The target is the sporulation protein YabP. Its site lies mainly on two stretches of strand, Asp27 to Asp32 and Arg53 to Ser58, together with Glu67 and the loop residues Asp33, Glu51 and Leu52. The binder is a 92-residue minibinder that meets this surface with its second and third helices. All structures and changes in binding described here are computed, not measured.

Target sequence: MNDETVRAHQEISLVDRAFLSIGGVEDVLSFDDTSIILQSCFGSIAVDGAELRIKSLSVETGELVIEGKIGGVLFFEPTEQKKKRFFGRK

Starting design: SALEEIKRKVRFYKKRVKRKQARQTFESVLEQLEKGEDEFDREGGKQALGLLKLYRRQIERLGEKGLISDEDVEDYKMMLNDIIRLIEKELQ

Structure prediction before any mutation:
């Protein structure tokens, strides 16, 4: 039985342009009240707005909730150069 | 109670820090700790811990970039570690 086909998965939910829930977050690269830059399993995500704050963070699930006046969510492709897997480094 | 001691420390630090991001982090921490009302809620505690550790790393990053002084880095880390220790004790 081959039910171990694990796929990277990310769901993003925006409610009232005020609550942004993002899954699959691997790191928070920078954050302030107008810009939050995240690293995720599907590349970088930039959140732009005003009065932004990180309301909650689950390191266990990689889910992050941002609250504020959300003006934009941008997705960037992963680096073109294939990165070594950080788990499995020698 | 341990919960009230933790919340009291967070409120104390929140009033005294100058960085807006620190105040916002402490506000989010308080919101997570309030989930249990009068009792320590484990899920709220884990969420609070995550927020504190995230900001601690941000403080370290700012120090490495020279954007805040070494003294400020140490002051913020002391405050954050104080709260982290208390929450970790309650989680285990």
């Amino acid at each position: 039985m081959n039910d171990e086909t694990v796929r990277a998965h990310q769901e993003i939910s925006l409610v009232d342009r005020a609550f942004l829930s993002i899954g699959g977050v691997e790191d928070v690269l920078s954050f302030d009240d107008t810009s939050i830059i995240l690293q995720s399993c599907f590349g970088s995500i930039a959140v732009d707005g005003a009065e932004l704050r990180i309301k909650s963070l689950s390191v266990e699930t990689g889910e992050l909730v941002i609250e504020g006046k959300i003006g934009g969510v941008l997705f960037f492709e992963p680096t073109e150069q294939k990165k070594k897997r950080f788990f499995g480094r020698k | 109670s341990a919960l009230e001691e933790i919340k009291r420390k967070v409120r104390f630090y929140k009033k005294r820090v100058k960085r807006k991001q620190a105040r916002q982090t402490f506000e989010s921490v308080l919101e997570q700790l309030e989930k249990g009302e009068d009792e320590f809620d484990r899920e709220g505690g884990k969420q609070a811990l995550g927020l504190l550790k995230l900001y601690r790393r941000q403080i370290e990053r700012l120090g490495e970039k020279g954007l805040i002084s070494d003294e400020d880095v140490e002051d913020y880390k002391m405050m954050l570690n104080d709260i982290i220790r208390l929450i970790e004790k309650e989680l285990q």

The first design carries G50A/Q58N in the binder's third helix, where Gly50 grazes the target's Leu57 and Gln58 rests on its Phe31. The pair is predicted to make little difference to binding, and the starting design is kept. Ala50 packs on Leu57, and Asn58 adds a hydrogen bond to the Phe31 backbone. Losses elsewhere, including the salt bridge from binder Lys20 to target Asp33, may offset these gains.

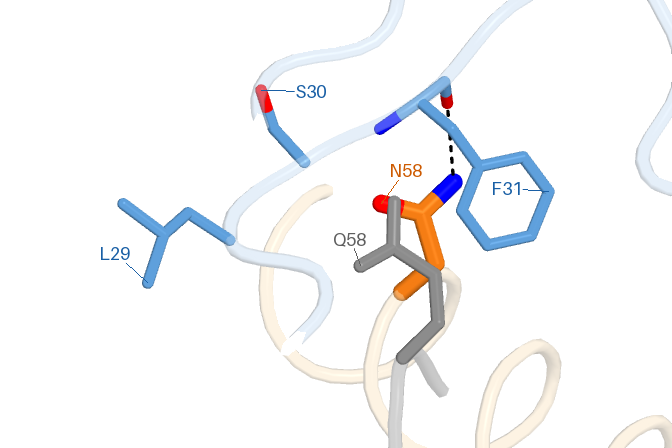
Q58N beside target Leu29, Ser30 and Phe31, with the old side chain in gray, the new one in orange and target residues in blue. Only one of the repeated predictions is pictured each time, with dashes for its possible hydrogen bonds; the description keeps to bonds found in a majority of the models.

Q32T replaces a second-helix glutamine that hydrogen-bonds to the backbone of target Lys55. It leaves predicted binding about the same and is not adopted. The shorter threonine only brushes Lys55, and binder Gln47 loses its bond to the backbone of target Leu57. The contacts do not explain why this costs so little.

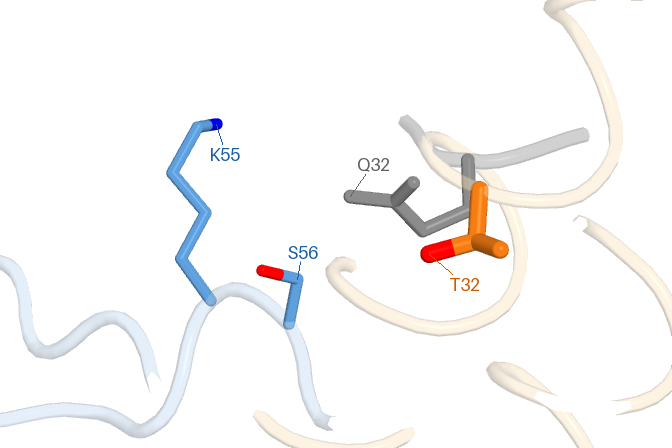
Q32T with target Lys55 and Ser56.

S28V/L51V alters both helices. Binder Ser28 hydrogen-bonds to target Arg53 and the Ile54 backbone and packs on Lys55, while binder Leu51 lies along the target from Ile54 to Leu57. The pair appears to weaken modelled binding. Val28 packs on Arg53 and Lys55 but has no hydroxyl for hydrogen bonding, and Val51 reaches only Ser56. Either loss could be responsible.

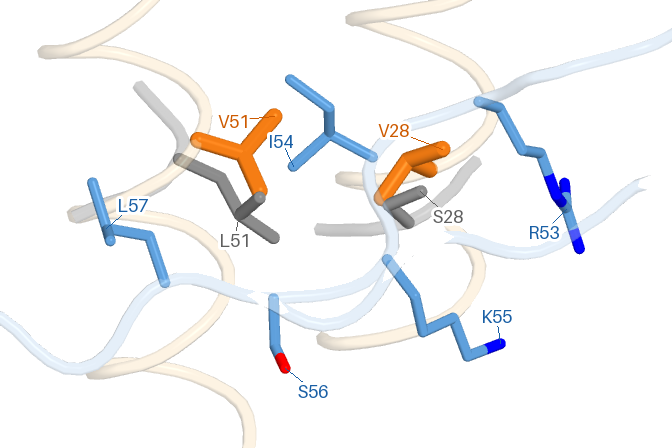
S28V/L51V along target Arg53 to Leu57.

Q21L/E37N changes Gln21 of the second helix, which packs on target Phe31 and hydrogen-bonds to its backbone, and Glu37, a binder loop residue with no steady target contact. This design is expected to hold the target more loosely than the starting one. It yields no reliable bound arrangement. Position 21 is the likelier cause, since it lies at the interface, but the effects cannot be separated.

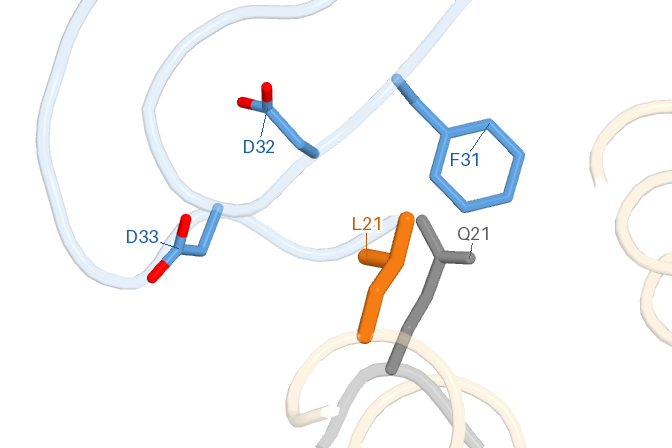
Q21L near target Phe31, Asp32 and Asp33.

Q21R puts arginine in place of the same glutamine beside target Phe31. According to the prediction, it likely diminishes binding. Again the binder cannot be placed with confidence. Although the target's acidic Asp32 and Asp33 are nearby, the long side chain may not fit.

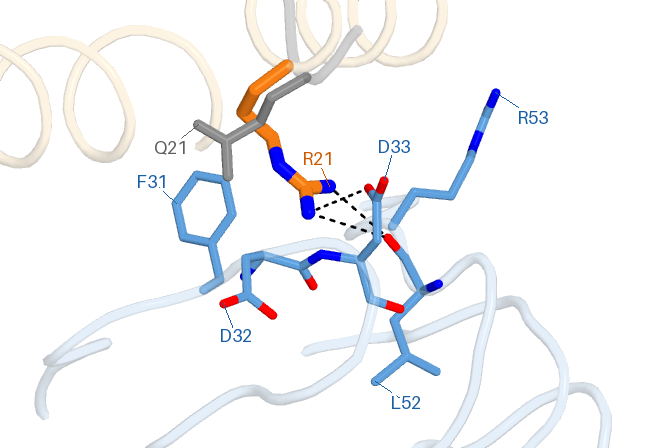
Q21R with target Phe31, Asp32, Asp33, Leu52 and Arg53.

Q21A reduces that side chain, which bonds to and packs on target Phe31, to a methyl group. The modelled complex is tighter, and this becomes the best design so far. Ala21 only lightly touches Phe31 and Asp32, but binder Lys20 now packs on target Asp33, and binder Gln24 bonds to the backbone of target Leu52. A small residue may let the helix settle against the target, which would also fit the results with leucine and arginine.

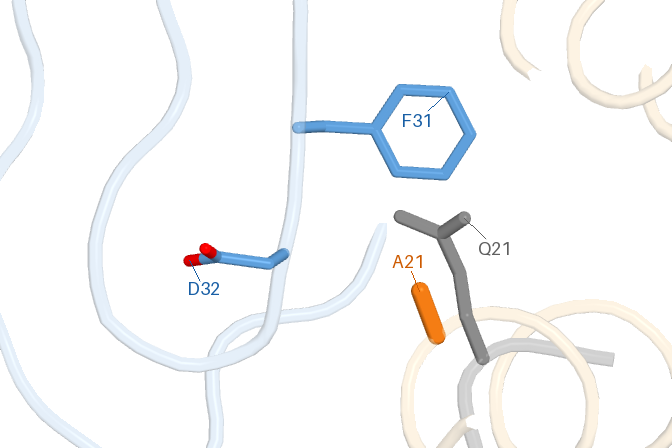
Q21A beside target Phe31 and Asp32.

With Ala21 carried forward, L54P replaces a third-helix leucine that packs on target Val28, Phe31, Ile54, Leu57 and Phe86. The predicted result is a large loss of binding, and no dependable complex emerges. Proline lacks the backbone NH that a helix needs, so it probably distorts the helix as well as removing hydrophobic packing.

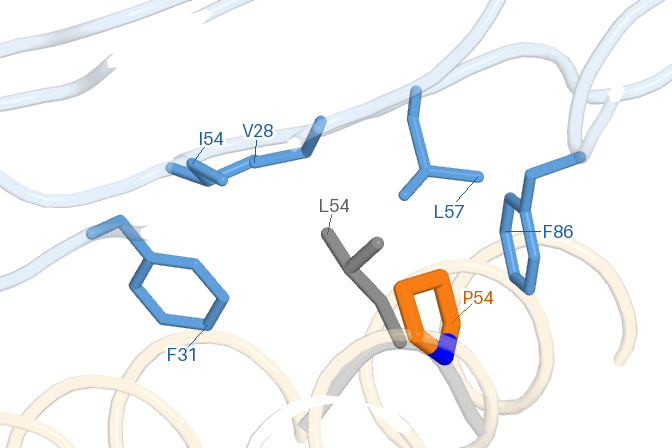
L54P, overlaid on the earlier design's pose, with target Val28, Phe31, Ile54, Leu57 and Phe86.

Q32A/L51E replaces binder Gln32, bonded to the backbone of target Lys55, and binder Leu51, packed on target Ile54, Ser56 and Leu57. The combination hurts predicted binding severely and leaves the binder's placement uncertain. Alanine cannot make the side-chain hydrogen bond, and glutamate would bring a charge against nonpolar side chains. The latter is plausibly the greater cost, though neither replacement is tested alone.

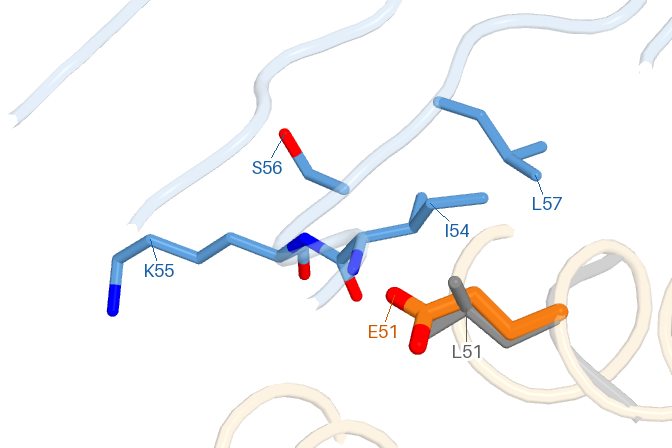
L51E, overlaid on the earlier design's pose, with target Ile54 to Leu57.

Q58N returns, now as a single replacement in the Ala21 design, shortening the glutamine that rests on target Phe31. It appears to help computed binding and joins Q21A in the best design so far. Asn58 keeps the packing and adds a hydrogen bond to the Phe31 backbone, probably because the shorter side chain positions its amide well. The same bond accompanied no net gain in the first design, so its value seems to depend on the other residues present.

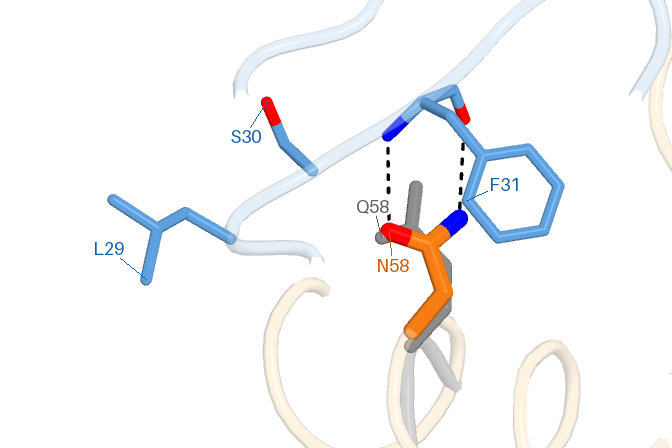
Q58N with target Leu29, Ser30 and Phe31.

E31V replaces a second-helix glutamate that forms salt bridges with target Arg53 and Lys55, while also lying near the like-charged Glu67. The binder is expected to grip less tightly than the best design so far. Val31 makes no lasting target contact, which suggests that the salt bridges outweigh any repulsion from Glu67.

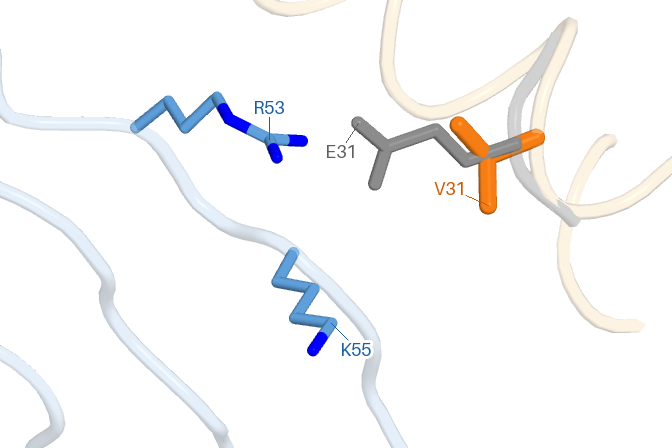
E31V with target Arg53 and Lys55.

R61K keeps the charge at a third-helix position where arginine forms a salt bridge with target Asp27, bonds to the Val28 backbone and packs on Leu29. The calculation indicates that it likely diminishes binding greatly. Lys61 bonds to the backbones of Val28 and Leu29 but loses the salt bridge and the packing. Arginine's broad guanidinium group can probably serve the acid and the backbone together more readily than lysine's amine can.

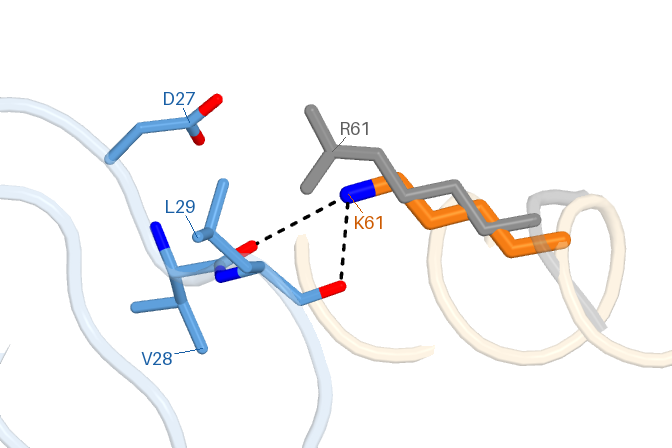
R61K with target Asp27, Val28 and Leu29.

Q32T is now made in the Ala21/Asn58 design, where Gln32 still bonds to the backbone of target Lys55. The predicted complex is less tight than that of the best design so far. As before, threonine scarcely reaches Lys55, and binder Gln47 loses its bond to the backbone of target Leu57. These bonds may matter more in this design, though the contacts do not show why.

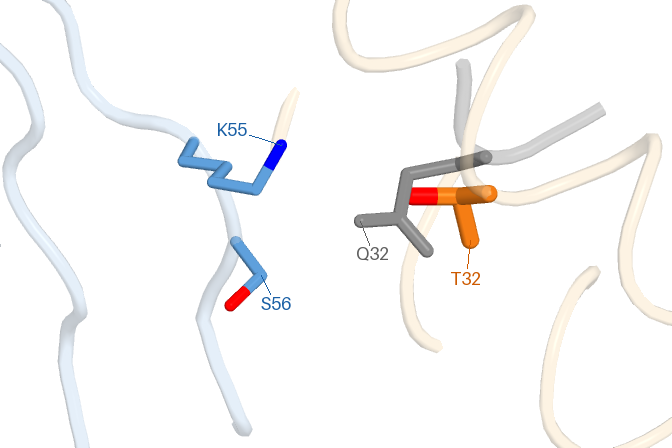
Q32T beside target Lys55 and Ser56.

Q24D replaces a second-helix glutamine that here bonds to the backbone of target Glu51 and packs on Arg53. The computed outcome is a loss for binding. Asp24 still touches Arg53 but forms no salt bridge with it, and the backbone bond disappears. A likely reason is that aspartate is shorter and, when charged, cannot donate a side-chain hydrogen bond.

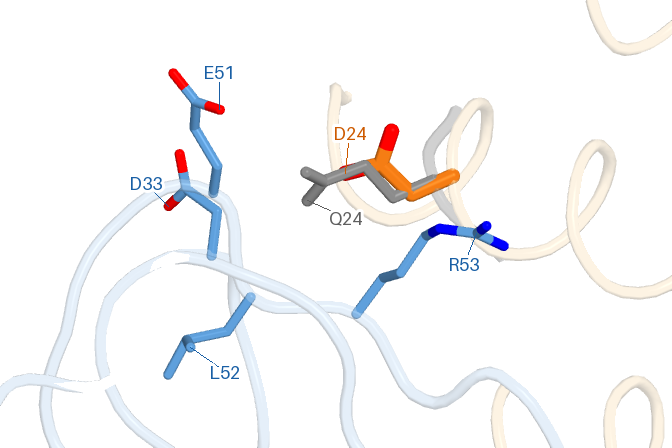
Q24D with target Asp33, Glu51, Leu52 and Arg53.

L54A/R61K changes binder Leu54, set in the hydrophobic patch around target Phe31 and Ile54, and binder Arg61, which engages target Asp27, Val28 and Leu29. The pair hurts modelled binding badly. Ala54 packs only on Phe31, and Lys61 this time keeps the Asp27 salt bridge but makes no backbone bond. Because R61K alone is predicted to be very costly, the share due to alanine is unknown.

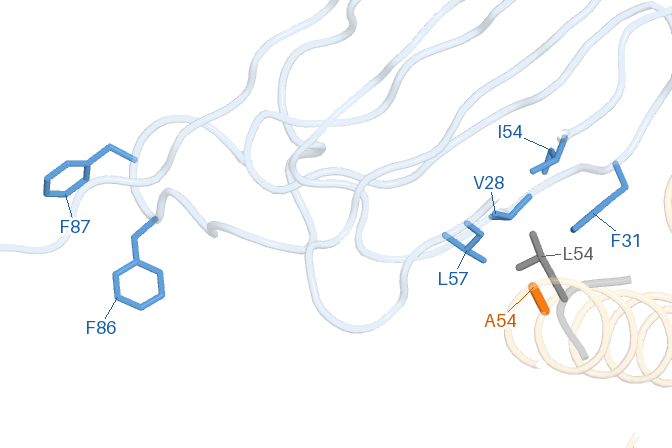
L54A with target Val28, Phe31, Ile54, Leu57, Phe86 and Phe87.

A21L/Y55F enlarges binder Ala21, now against target Asp32, and removes the hydroxyl from binder Tyr55, which packs on target Phe31. Predicted binding appears much weaker, and no trustworthy bound structure is obtained. Crowding at position 21 would agree with the earlier designs, but a contribution from the missing hydroxyl cannot be excluded.

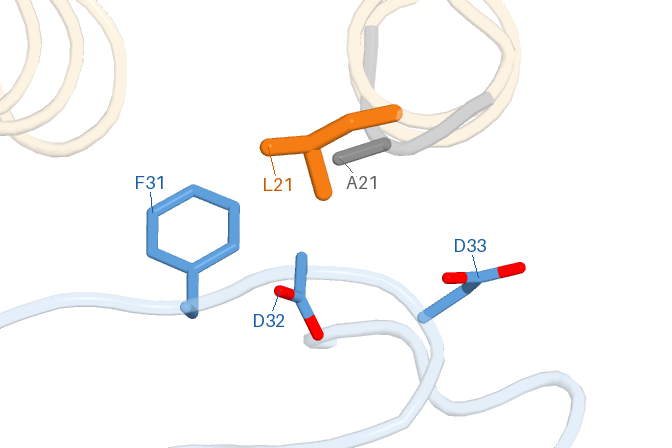
A21L near target Phe31, Asp32 and Asp33.

G50A/L62K changes two third-helix residues: Gly50, in faint contact with target Leu57 and Phe86, and Leu62, which has no consistent target contact. The binder is expected to hold the target more tightly, and both replacements enter the best design so far. Ala50 packs on Leu57, taking over a contact that binder Leu54 gives up, and Lys62 hydrogen-bonds to target Ser30. Alanine also generally stabilizes a helix relative to glycine. Either replacement, or both, could supply the gain.

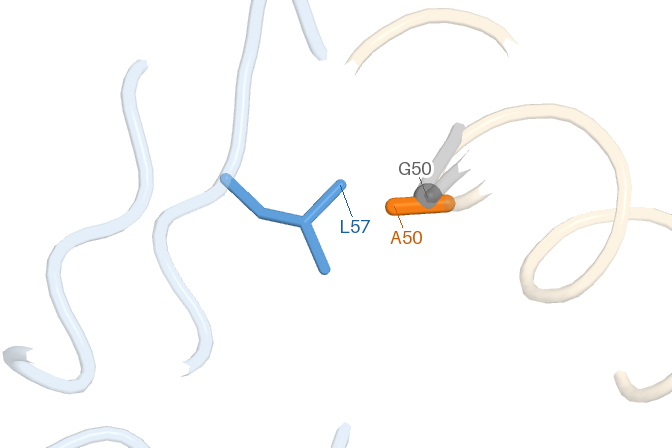
G50A beside target Leu57.

Q24D is repeated in this design, where Gln24 again bonds to the backbone of target Glu51 and packs on Arg53. By the prediction, it likely diminishes binding, and it is not adopted. Asp24 once more retains only the Arg53 packing, supporting the inference that glutamine's reach and amide group matter here.

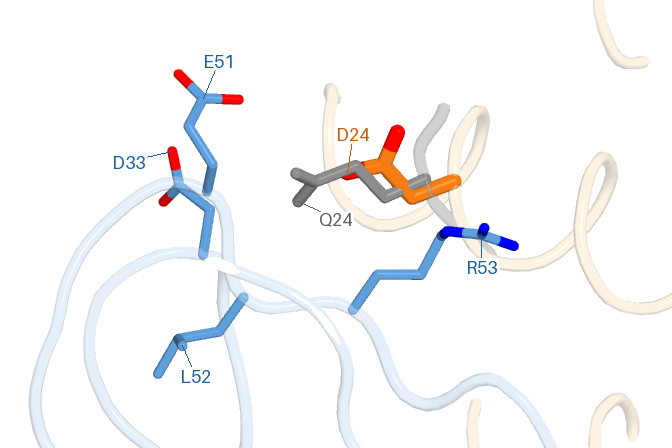
Q24D among target Asp33, Glu51, Leu52 and Arg53.

The best design overall carries Q21A/G50A/Q58N/L62K. Its interface is modelled with confidence, and it is predicted to bind far better than the starting design.

Final sequence: SALEEIKRKVRFYKKRVKRKAARQTFESVLEQLEKGEDEFDREGGKQALALLKLYRRNIERKGEKGLISDEDVEDYKMMLNDIIRLIEKELQ

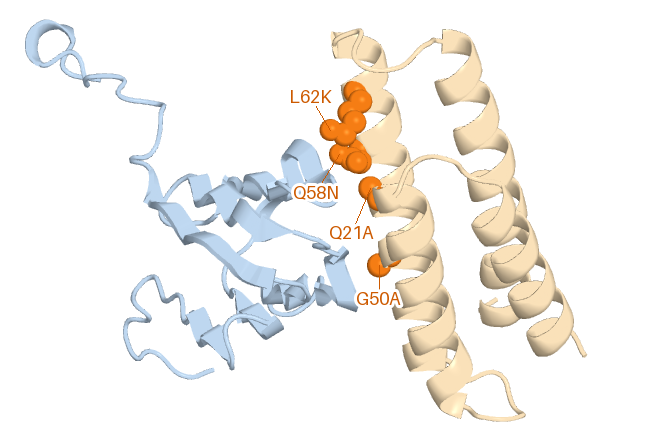
The whole final complex, with the target in pale blue, the binder in pale orange and side chains that differ from the start as orange spheres.

The predictions favor a binder with a hydrophobic center surrounded by well-placed polar groups. Binder Leu51, Leu54 and Tyr55, joined by Ala50, cover the target's Val28, Phe31, Ile54 and Leu57. Proline at 54 is strongly disfavored, and designs that shrink these leucines or introduce a charge at 51 fare poorly, although each also carries another replacement.

Around this center, the predictions favor arginine at binder position 61, facing target Asp27 and the Val28 backbone, where even lysine is a poor substitute. They favor glutamate at 31, facing target Arg53 and Lys55. Binder Gln24, Ser28, Gln32 and Asn58 hydrogen-bond to the target backbone, where side-chain length seems important: glutamine is preferred to aspartate at 24 and, in the improved design, to threonine at 32, while asparagine suits 58. Lys62 adds a bond to target Ser30, though its benefit is seen only together with Ala50. Binder position 21, beside target Phe31 and Asp32, is best kept small, with alanine favored and leucine and arginine avoided.